# Reviewing a minibinder against a DnaA C-terminal domain protein

The target is a chromosomal replication initiator DnaA C-terminal domain-containing protein from unclassified Verrucomicrobiota, possibly a single domain of it.

Target sequence: MAMDRASAYGSEARNVAIWLAWQNSGLTLREIGSMFGGMDYAAVSQRIRRIQKRAATDKKLKRTLEMLNV

The site is a mostly helical surface of alanines, leucines and methionines, interspersed with aromatic and polar residues. A 78-residue minibinder meets it with two helices.

Starting binder: MNKEFLKEVANFLYETSEELIEEVKNGKATPKRYKKYFALALKYHSIIFKVPVFSGEDFEKFKKKYKEVKSIIKLANQ

Here is the predicted structure of the unmutated complex.
Amino acid sequence: MAMDRASAYGSEARNVAIWLAWQNSGLTLREIGSMFGGMDYAAVSQRIRRIQKRAATDKKLKRTLEMLNV
Amino acid sequence: MNKEFLKEVANFLYETSEELIEEVKNGKATPKRYKKYFALALKYHSIIFKVPVFSGEDFEKFKKKYKEVKSIIKLANQ
């Protein structure tokens, strides 16, 4: 399901969900990609890296990730 | 805190946990295989229930799935 043009929060929220799954679930990148609409592991890795990069410069996003990853 | 953002995160975790629950129900996976992901979904469902961004139908939908995920985790711990 592609929602990135409809809402910036929707696209970012999906990437955050992917990041949380990667951080906490013990699933492989391939398994996560399958769960999130069939994206390959490279697309999953890119989304995770994008969230981490943005958190380095976006204090609001960084605080949000820290709160969710408690 | 951005309440709509948290609702969107919960929606994605909810939808993916629903798919994994169906795989377990259909015998395509064991509860133990996805136990950590179900625990993650429960954690964020619990947090999201405390944020007043959900209303009527959405709230009941998440509450129903919370119970379902809890029962699957109980099976995984047997």

Binder helix 1 runs past target Ala13, Val16, Ala17 and Met35, while helix 2 reaches from target Glu31 and Leu27 to Leu68 and Val70. All structures and binding effects here are predicted by computation, and none is measured. Each design is built on and compared with the incumbent, the best design so far. Residues belong to the binder unless marked as the target's.

## 1. Leu6→Ile + Phe12→Tyr

In helix 1, Leu6 rests on target Leu68, and Phe12 on target Ala13 and Arg14. The pair of swaps is predicted to be harmless, and the incumbent stays. Both new residues keep the same partners, probably because their size and character change little.

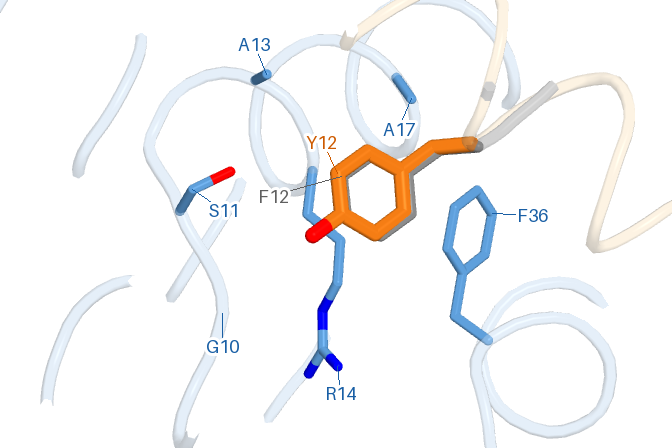
Phe12→Tyr near target Ala13 and Arg14, with the old side chain gray, the new one orange and target residues blue. Dashes in these pictures mark polar contacts in a single prediction; some don't hold up in repeat predictions, and the text doesn't count them.

## 2. Glu8→Thr

Glu8, in helix 1, only grazes target Ala13. Predicted affinity is essentially unchanged, and the swap is not kept. Threonine sits more closely against that alanine, but the contact appears to add little.

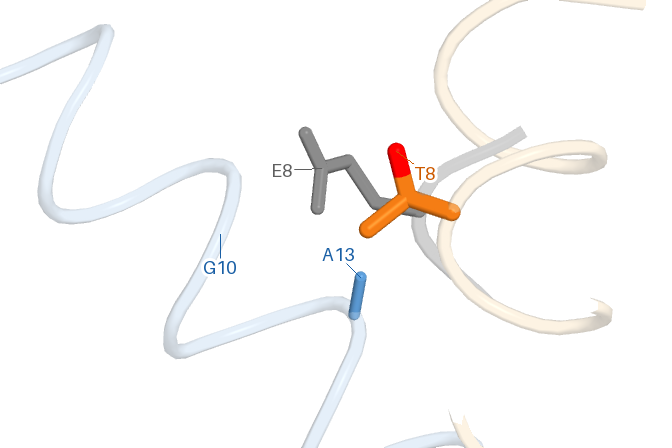
Glu8→Thr beside target Gly10 and Ala13.

## 3. Met1→Val + Phe5→Tyr + Tyr37→Asn

Met1, in the opening loop, touches target Met67. Phe5 in helix 1 nestles among target Tyr9, Glu12, Ala13, Val16 and Thr64, and Tyr37 in helix 2 spans target Ala21, Ser25, Leu27 and Met35. Predicted affinity falls sharply, and the binder cannot be placed reliably. Altering two well-embedded rings is a plausible cause, though no swap is isolated.

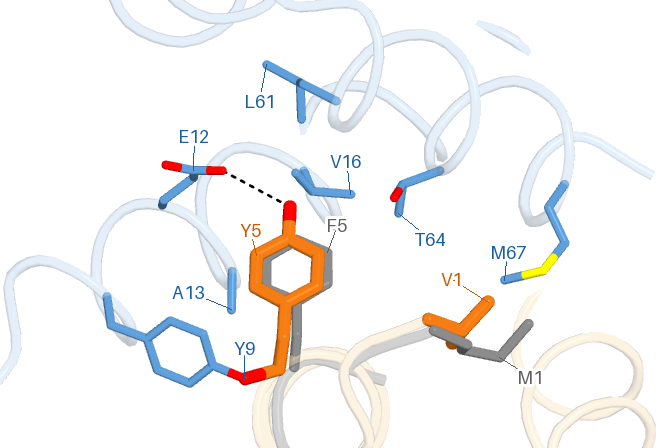
Phe5→Tyr and Met1→Val with target Tyr9, Glu12, Val16 and Met67.

## 4. Leu6→Ile + Lys36→Gln + Tyr37→Arg

Leu6 meets target Leu68, Lys36 in helix 2 meets target Ser25, and Tyr37 covers the patch around target Leu27. The combination is predicted to impair binding. Ile6 loosens, Gln36 moves to target Leu27, and Arg37 retains only target Met35, while Leu20 and Leu40 lose their packing. A flexible, charged chain probably substitutes poorly for the ring on this largely nonpolar patch.

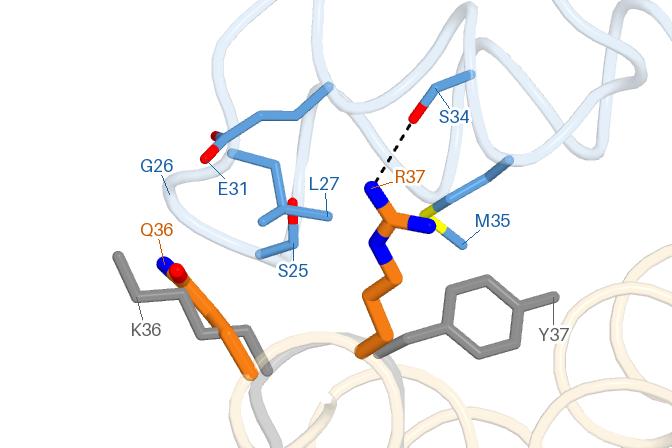
Tyr37→Arg and Lys36→Gln near target Leu27 and Met35, with the old binder overlaid on the new pose.

## 5. Met1→Gln + Ile47→Lys

Met1 lies against target Met67, whereas Ile47 in helix 2 has no lasting target contact. Predicted affinity rises, and this design becomes the incumbent. Gln1 lets go of the target, but Lys47 lies along target Leu68 and hydrogen-bonds to the backbone of target Met67. Lysine's long stem and terminal amine may suit the exposed carbonyls at this helix end, although the swaps are not tested separately.

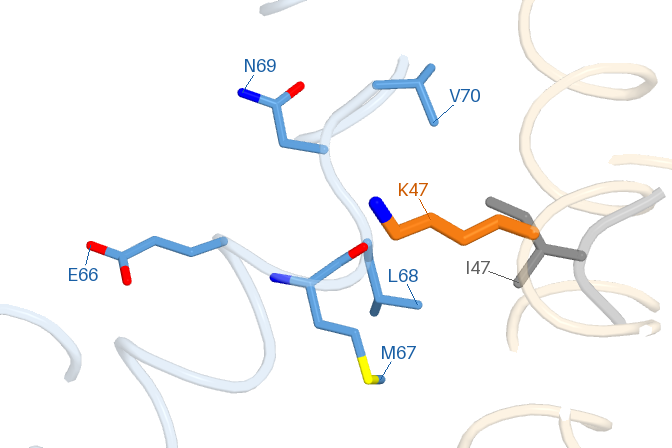
Ile47→Lys beside target Met67, Leu68 and Asn69.

## 6. Val9→Met + Lys36→Glu

Val9, in helix 1, fits against target Ala13, Val16 and Ala17, and Lys36 touches target Ser25. These swaps are predicted to be very harmful, and no dependable pose emerges. Methionine may be too long for the space between the helices, but the charge reversal could also contribute.

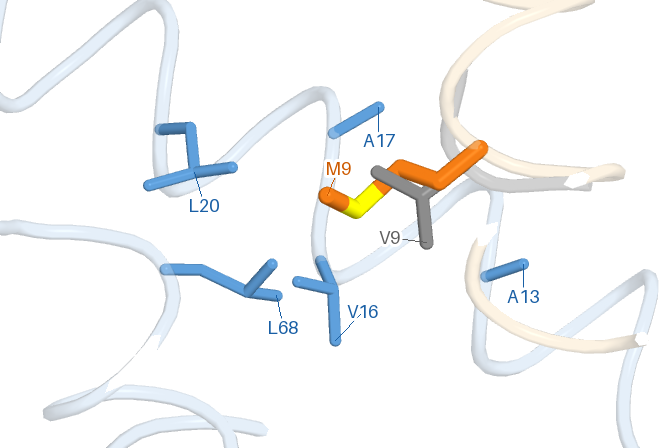
Val9→Met among target Ala13, Val16 and Ala17.

## 7. Leu13→Trp + Thr16→Trp

Midway along helix 1, Leu13 contacts target Ala17, and Thr16 contacts target Met35 and Phe36. Predicted affinity decreases steeply. The complex is too uncertain to assign contacts, but two bulky indoles plausibly hold the surfaces apart.

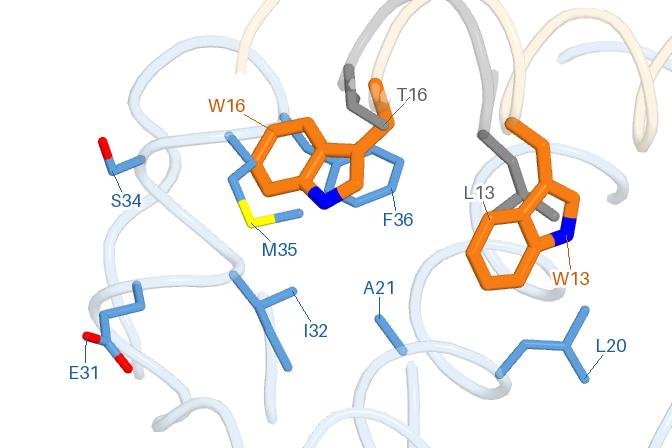
Thr16→Trp and Leu13→Trp near target Ala21, Met35 and Phe36, with the variant overlaid on the earlier pose.

## 8. Lys43→Val

Lys43, in helix 2, leans on the target's last residue, Val70. This single swap is predicted to diminish binding greatly, leaving no trustworthy pose. Valine is branched near the backbone and has no polar group, so it may suit neither the binder's helix nor the target's exposed chain end.

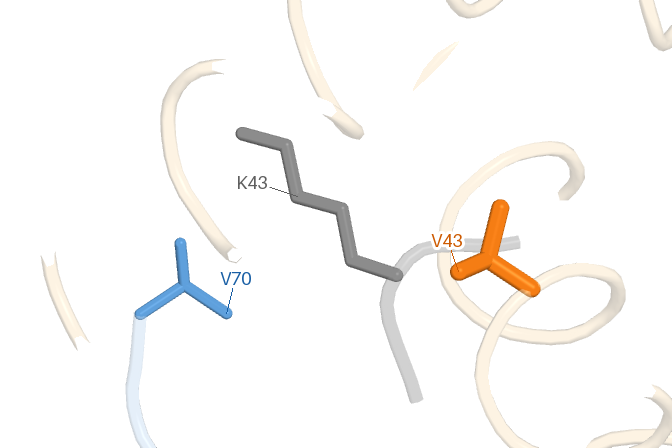
Lys43→Val next to target Val70.

## 9. Thr16→Val

Thr16 sits against target Met35 and Phe36. The swap is predicted to improve binding and is carried forward. Val16 keeps both partners, while Tyr34 replaces Tyr37 against target Met35. Exchanging a hydroxyl for a methyl probably suits these nonpolar neighbours while adding little bulk.

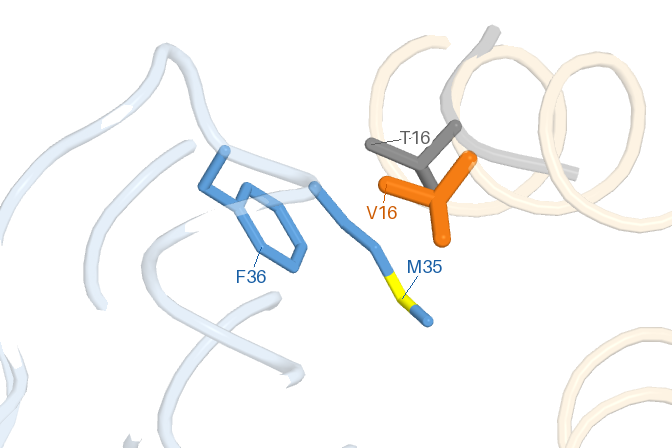
Thr16→Val against target Met35 and Phe36.

## 10. Lys36→Gln + Lys43→Gln + Tyr44→Leu

Along helix 2, Lys36 touches target Ser25, Lys43 hydrogen-bonds to the backbone of target Val70, and Tyr44 bridges target Leu20 and Leu68. The design is predicted to impair binding severely. The binder shifts, Gln36 disengages, and Gln43 and Leu44 make only glancing contacts. Losing the bridging ring may unseat the helix, though any of the swaps could be responsible.

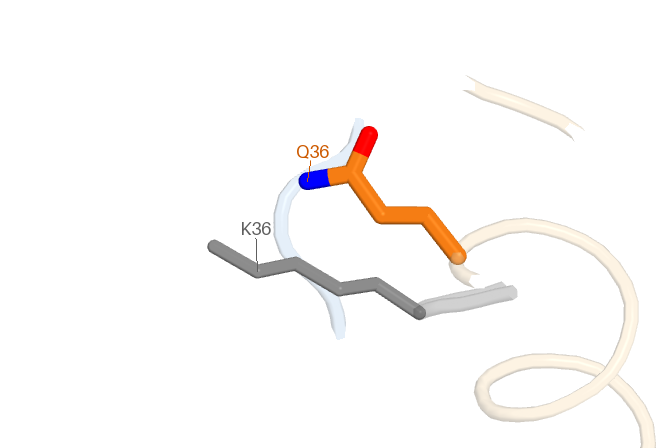
Lys36→Gln, with the old binder overlaid on the new pose and no target residue within drawing range.

## 11. Val16→Thr + Lys43→Asn + Pro52→Gly

Val16 contacts target Met35 and Phe36, Lys43 bonds to the backbone of target Val70, and Pro52, in a loop, has no stable target partner. Predicted affinity increases, making this the incumbent. The restored Thr16 keeps its neighbours, Tyr37 regains target Met35 from Tyr34, Asn43 just brushes target Val70, and Gly52 stays unengaged. These contacts do not explain the gain, which comes despite undoing design 9.

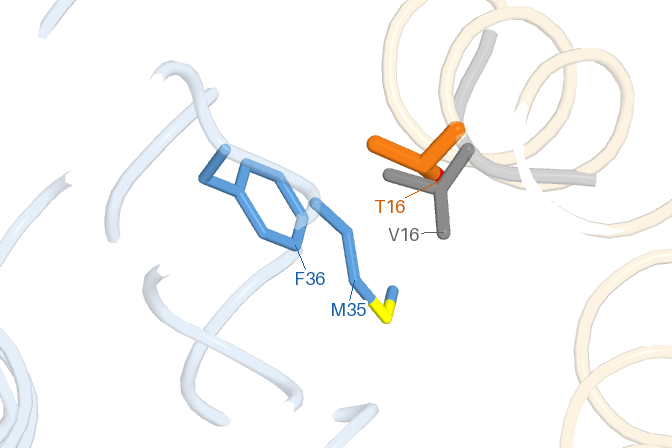
Val16→Thr beside target Met35 and Phe36.

## 12. Phe5→Tyr + Arg33→Ser

Phe5 rests on target Glu12, Ala13 and Val16, and Arg33 in helix 2 forms a salt bridge with target Glu31. Predicted affinity falls substantially. Tyr5 adds a hydrogen bond to target Glu12, but Ser33 makes no lasting contact, and Tyr34 and Tyr37 change partners. The lost salt bridge may have held this end of helix 2 in register.

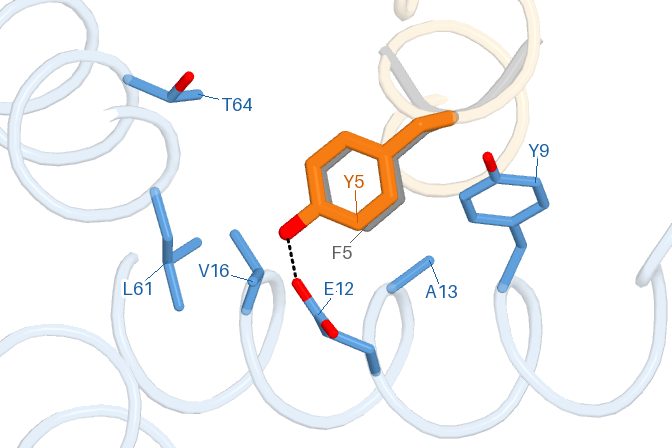
Phe5→Tyr among target Tyr9, Glu12, Ala13 and Val16.

## 13. Leu6→Val + Phe12→Ile

Leu6 meets target Leu68, while Phe12 covers target Gly10, Ala13, Arg14 and Phe36. Together the swaps are predicted to be strongly harmful. Both smaller residues still reach the target, but hydrogen bonds from Asn2 to target Tyr9 and from Lys47 to target Met67 disappear. The β-branched replacements may seat helix 1 differently.

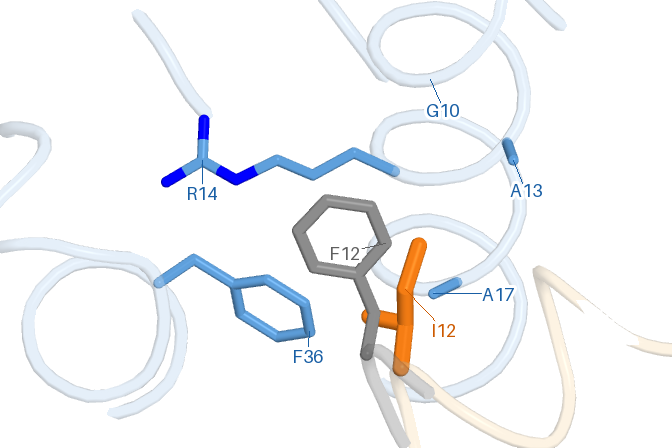
Phe12→Ile with target Ala13, Arg14, Ala17 and Phe36.

## 14. Thr16→Tyr

Thr16 again starts against target Met35 and Phe36. Predicted affinity decreases greatly. Tyr16 keeps both partners and Leu40 gains target Ala21, so the contacts alone offer no explanation. Given the result with valine in design 9, the position probably prefers a compact side chain.

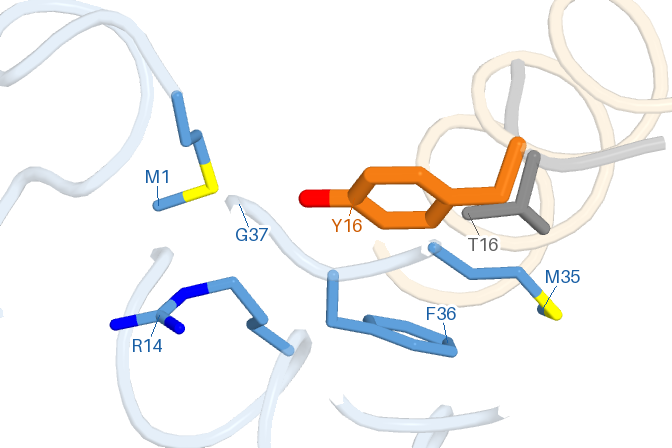
Thr16→Tyr near target Arg14, Met35 and Phe36.

## 15. Leu6→Val + Thr16→Val + Lys36→Arg

Leu6 touches target Leu68, Thr16 target Met35 and Phe36, and Lys36 target Ser25. The set is predicted to diminish binding markedly. Val16 and Arg36 hold their partners, but Val6 only skims the target and Tyr37 loses target Leu27. Because Val16 was favored alone in an earlier background, the shortened residue 6 or the arginine is the likelier cause.

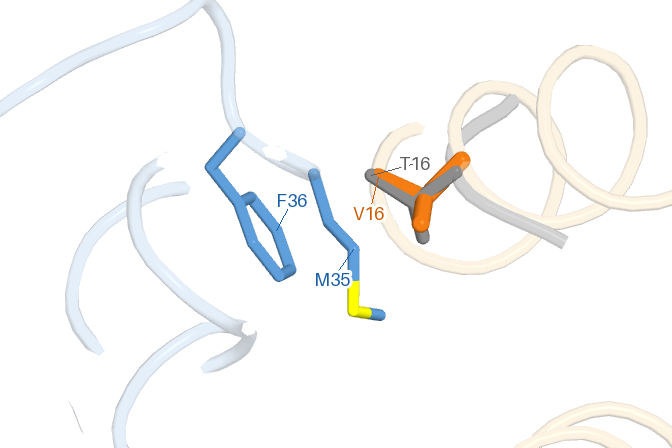
Thr16→Val facing target Met35 and Phe36.

## 16. Glu8→Leu + Phe12→Tyr + Leu13→Ser

Glu8 grazes target Ala13, Phe12 spans the surface from target Gly10 to Phe36, and Leu13 covers target Ala17. Predicted affinity falls far below the incumbent's. Leu8 engages target Tyr9 and Ala13, and Tyr12 hydrogen-bonds to the backbone of target Arg5 while leaving target Gly10 and Phe36. Ser13 scarcely reaches target Ala17, and this loss of central hydrophobic packing may outweigh the additions at the edge.

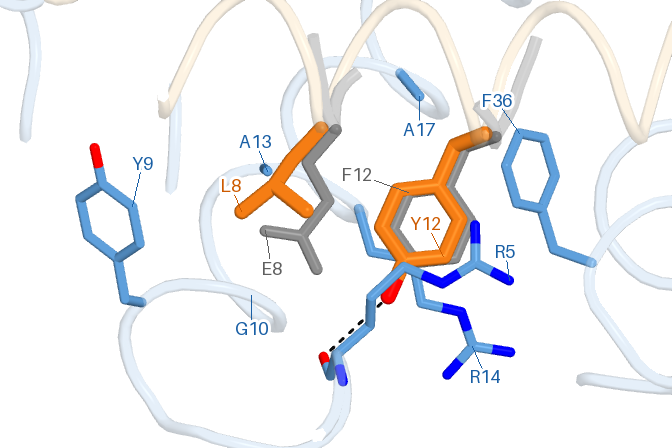
Phe12→Tyr and Glu8→Leu with target Arg5, Tyr9, Ala13 and Arg14.

## 17. Gln1→Arg + Arg33→Ala

Gln1 brushes target Lys60, and Arg33 pairs with target Glu31. These swaps are predicted to impair binding heavily. Arg1 finds no stable partner, the salt bridge vanishes, and Tyr34 and Tyr37 rearrange much as in design 12. The repeated pattern points to the loss of Arg33, although neither design changes it alone.

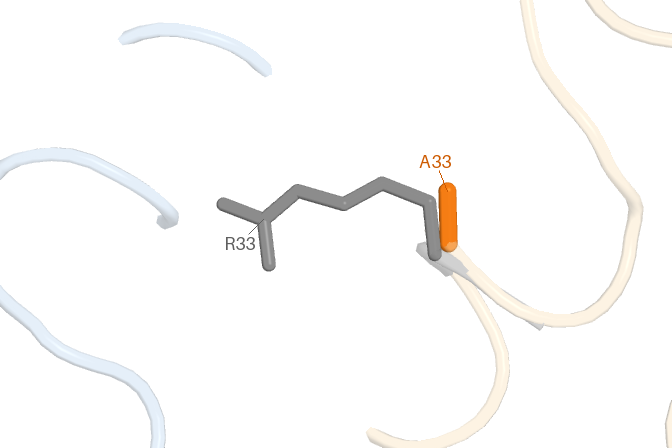
Arg33→Ala, with the old binder superimposed on the new pose and no target residue near enough to show.

## 18. Glu4→Asp + Leu6→Gln + Leu20→Phe

In helix 1, Glu4 has no persistent target contact, Leu6 meets target Leu68, and Leu20 meets target Met35. The design is predicted to be highly harmful. Asp4 remains unengaged and Phe20 keeps its partner, but Gln6 leaves target Leu68 and Val9 loses target Ala17. A polar amide probably replaces Leu6 poorly, though the larger Phe20 may also interfere.

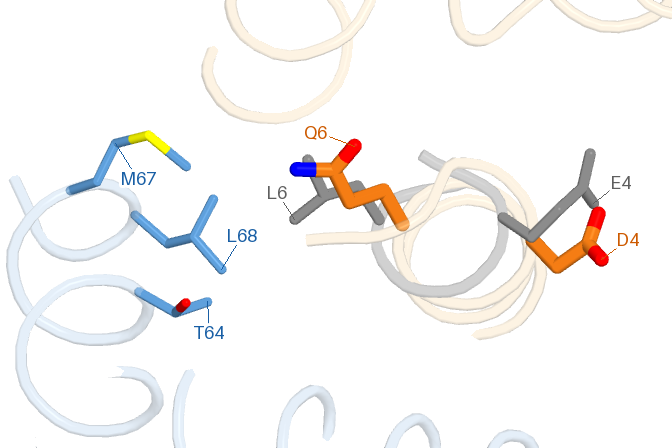
Leu6→Gln and Glu4→Asp with target Thr64, Met67 and Leu68.

## What this target wants

The best design is design 11, whose predicted affinity is far above that of the start. Its net changes are Met1→Gln + Lys43→Asn + Ile47→Lys + Pro52→Gly.

Final binder: QNKEFLKEVANFLYETSEELIEEVKNGKATPKRYKKYFALALNYHSKIFKVGVFSGEDFEKFKKKYKEVKSIIKLANQ

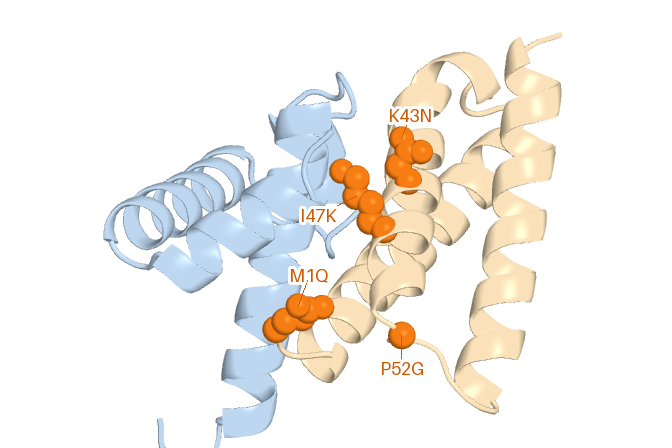
The final complex, with the target pale blue, the binder pale orange and side chains that differ from the start as orange spheres.

On helix 1, the predictions favor a closely fitted hydrophobic face: Phe5, Val9, Phe12 and Leu13 around target Ala13 and Ala17, and a leucine-sized residue 6 against target Leu68. Position 16 does best with compact threonine or valine beside target Met35 and Phe36.

On helix 2, they favor Arg33 opposite target Glu31, aromatic rings at 37 and 44, a polar residue such as asparagine or lysine at 43, and Lys47, which in the final model hydrogen-bonds to the backbone of target Met67, Leu68 and Asn69.

The clearest predicted liabilities, each tested alone, are tyrosine at 16 and valine at 43. Combined swaps also argue, less directly, against shortening residue 6 or making it polar, enlarging residue 9, greatly resizing residue 13, or giving up Arg33 or the rings at 12, 37 and 44.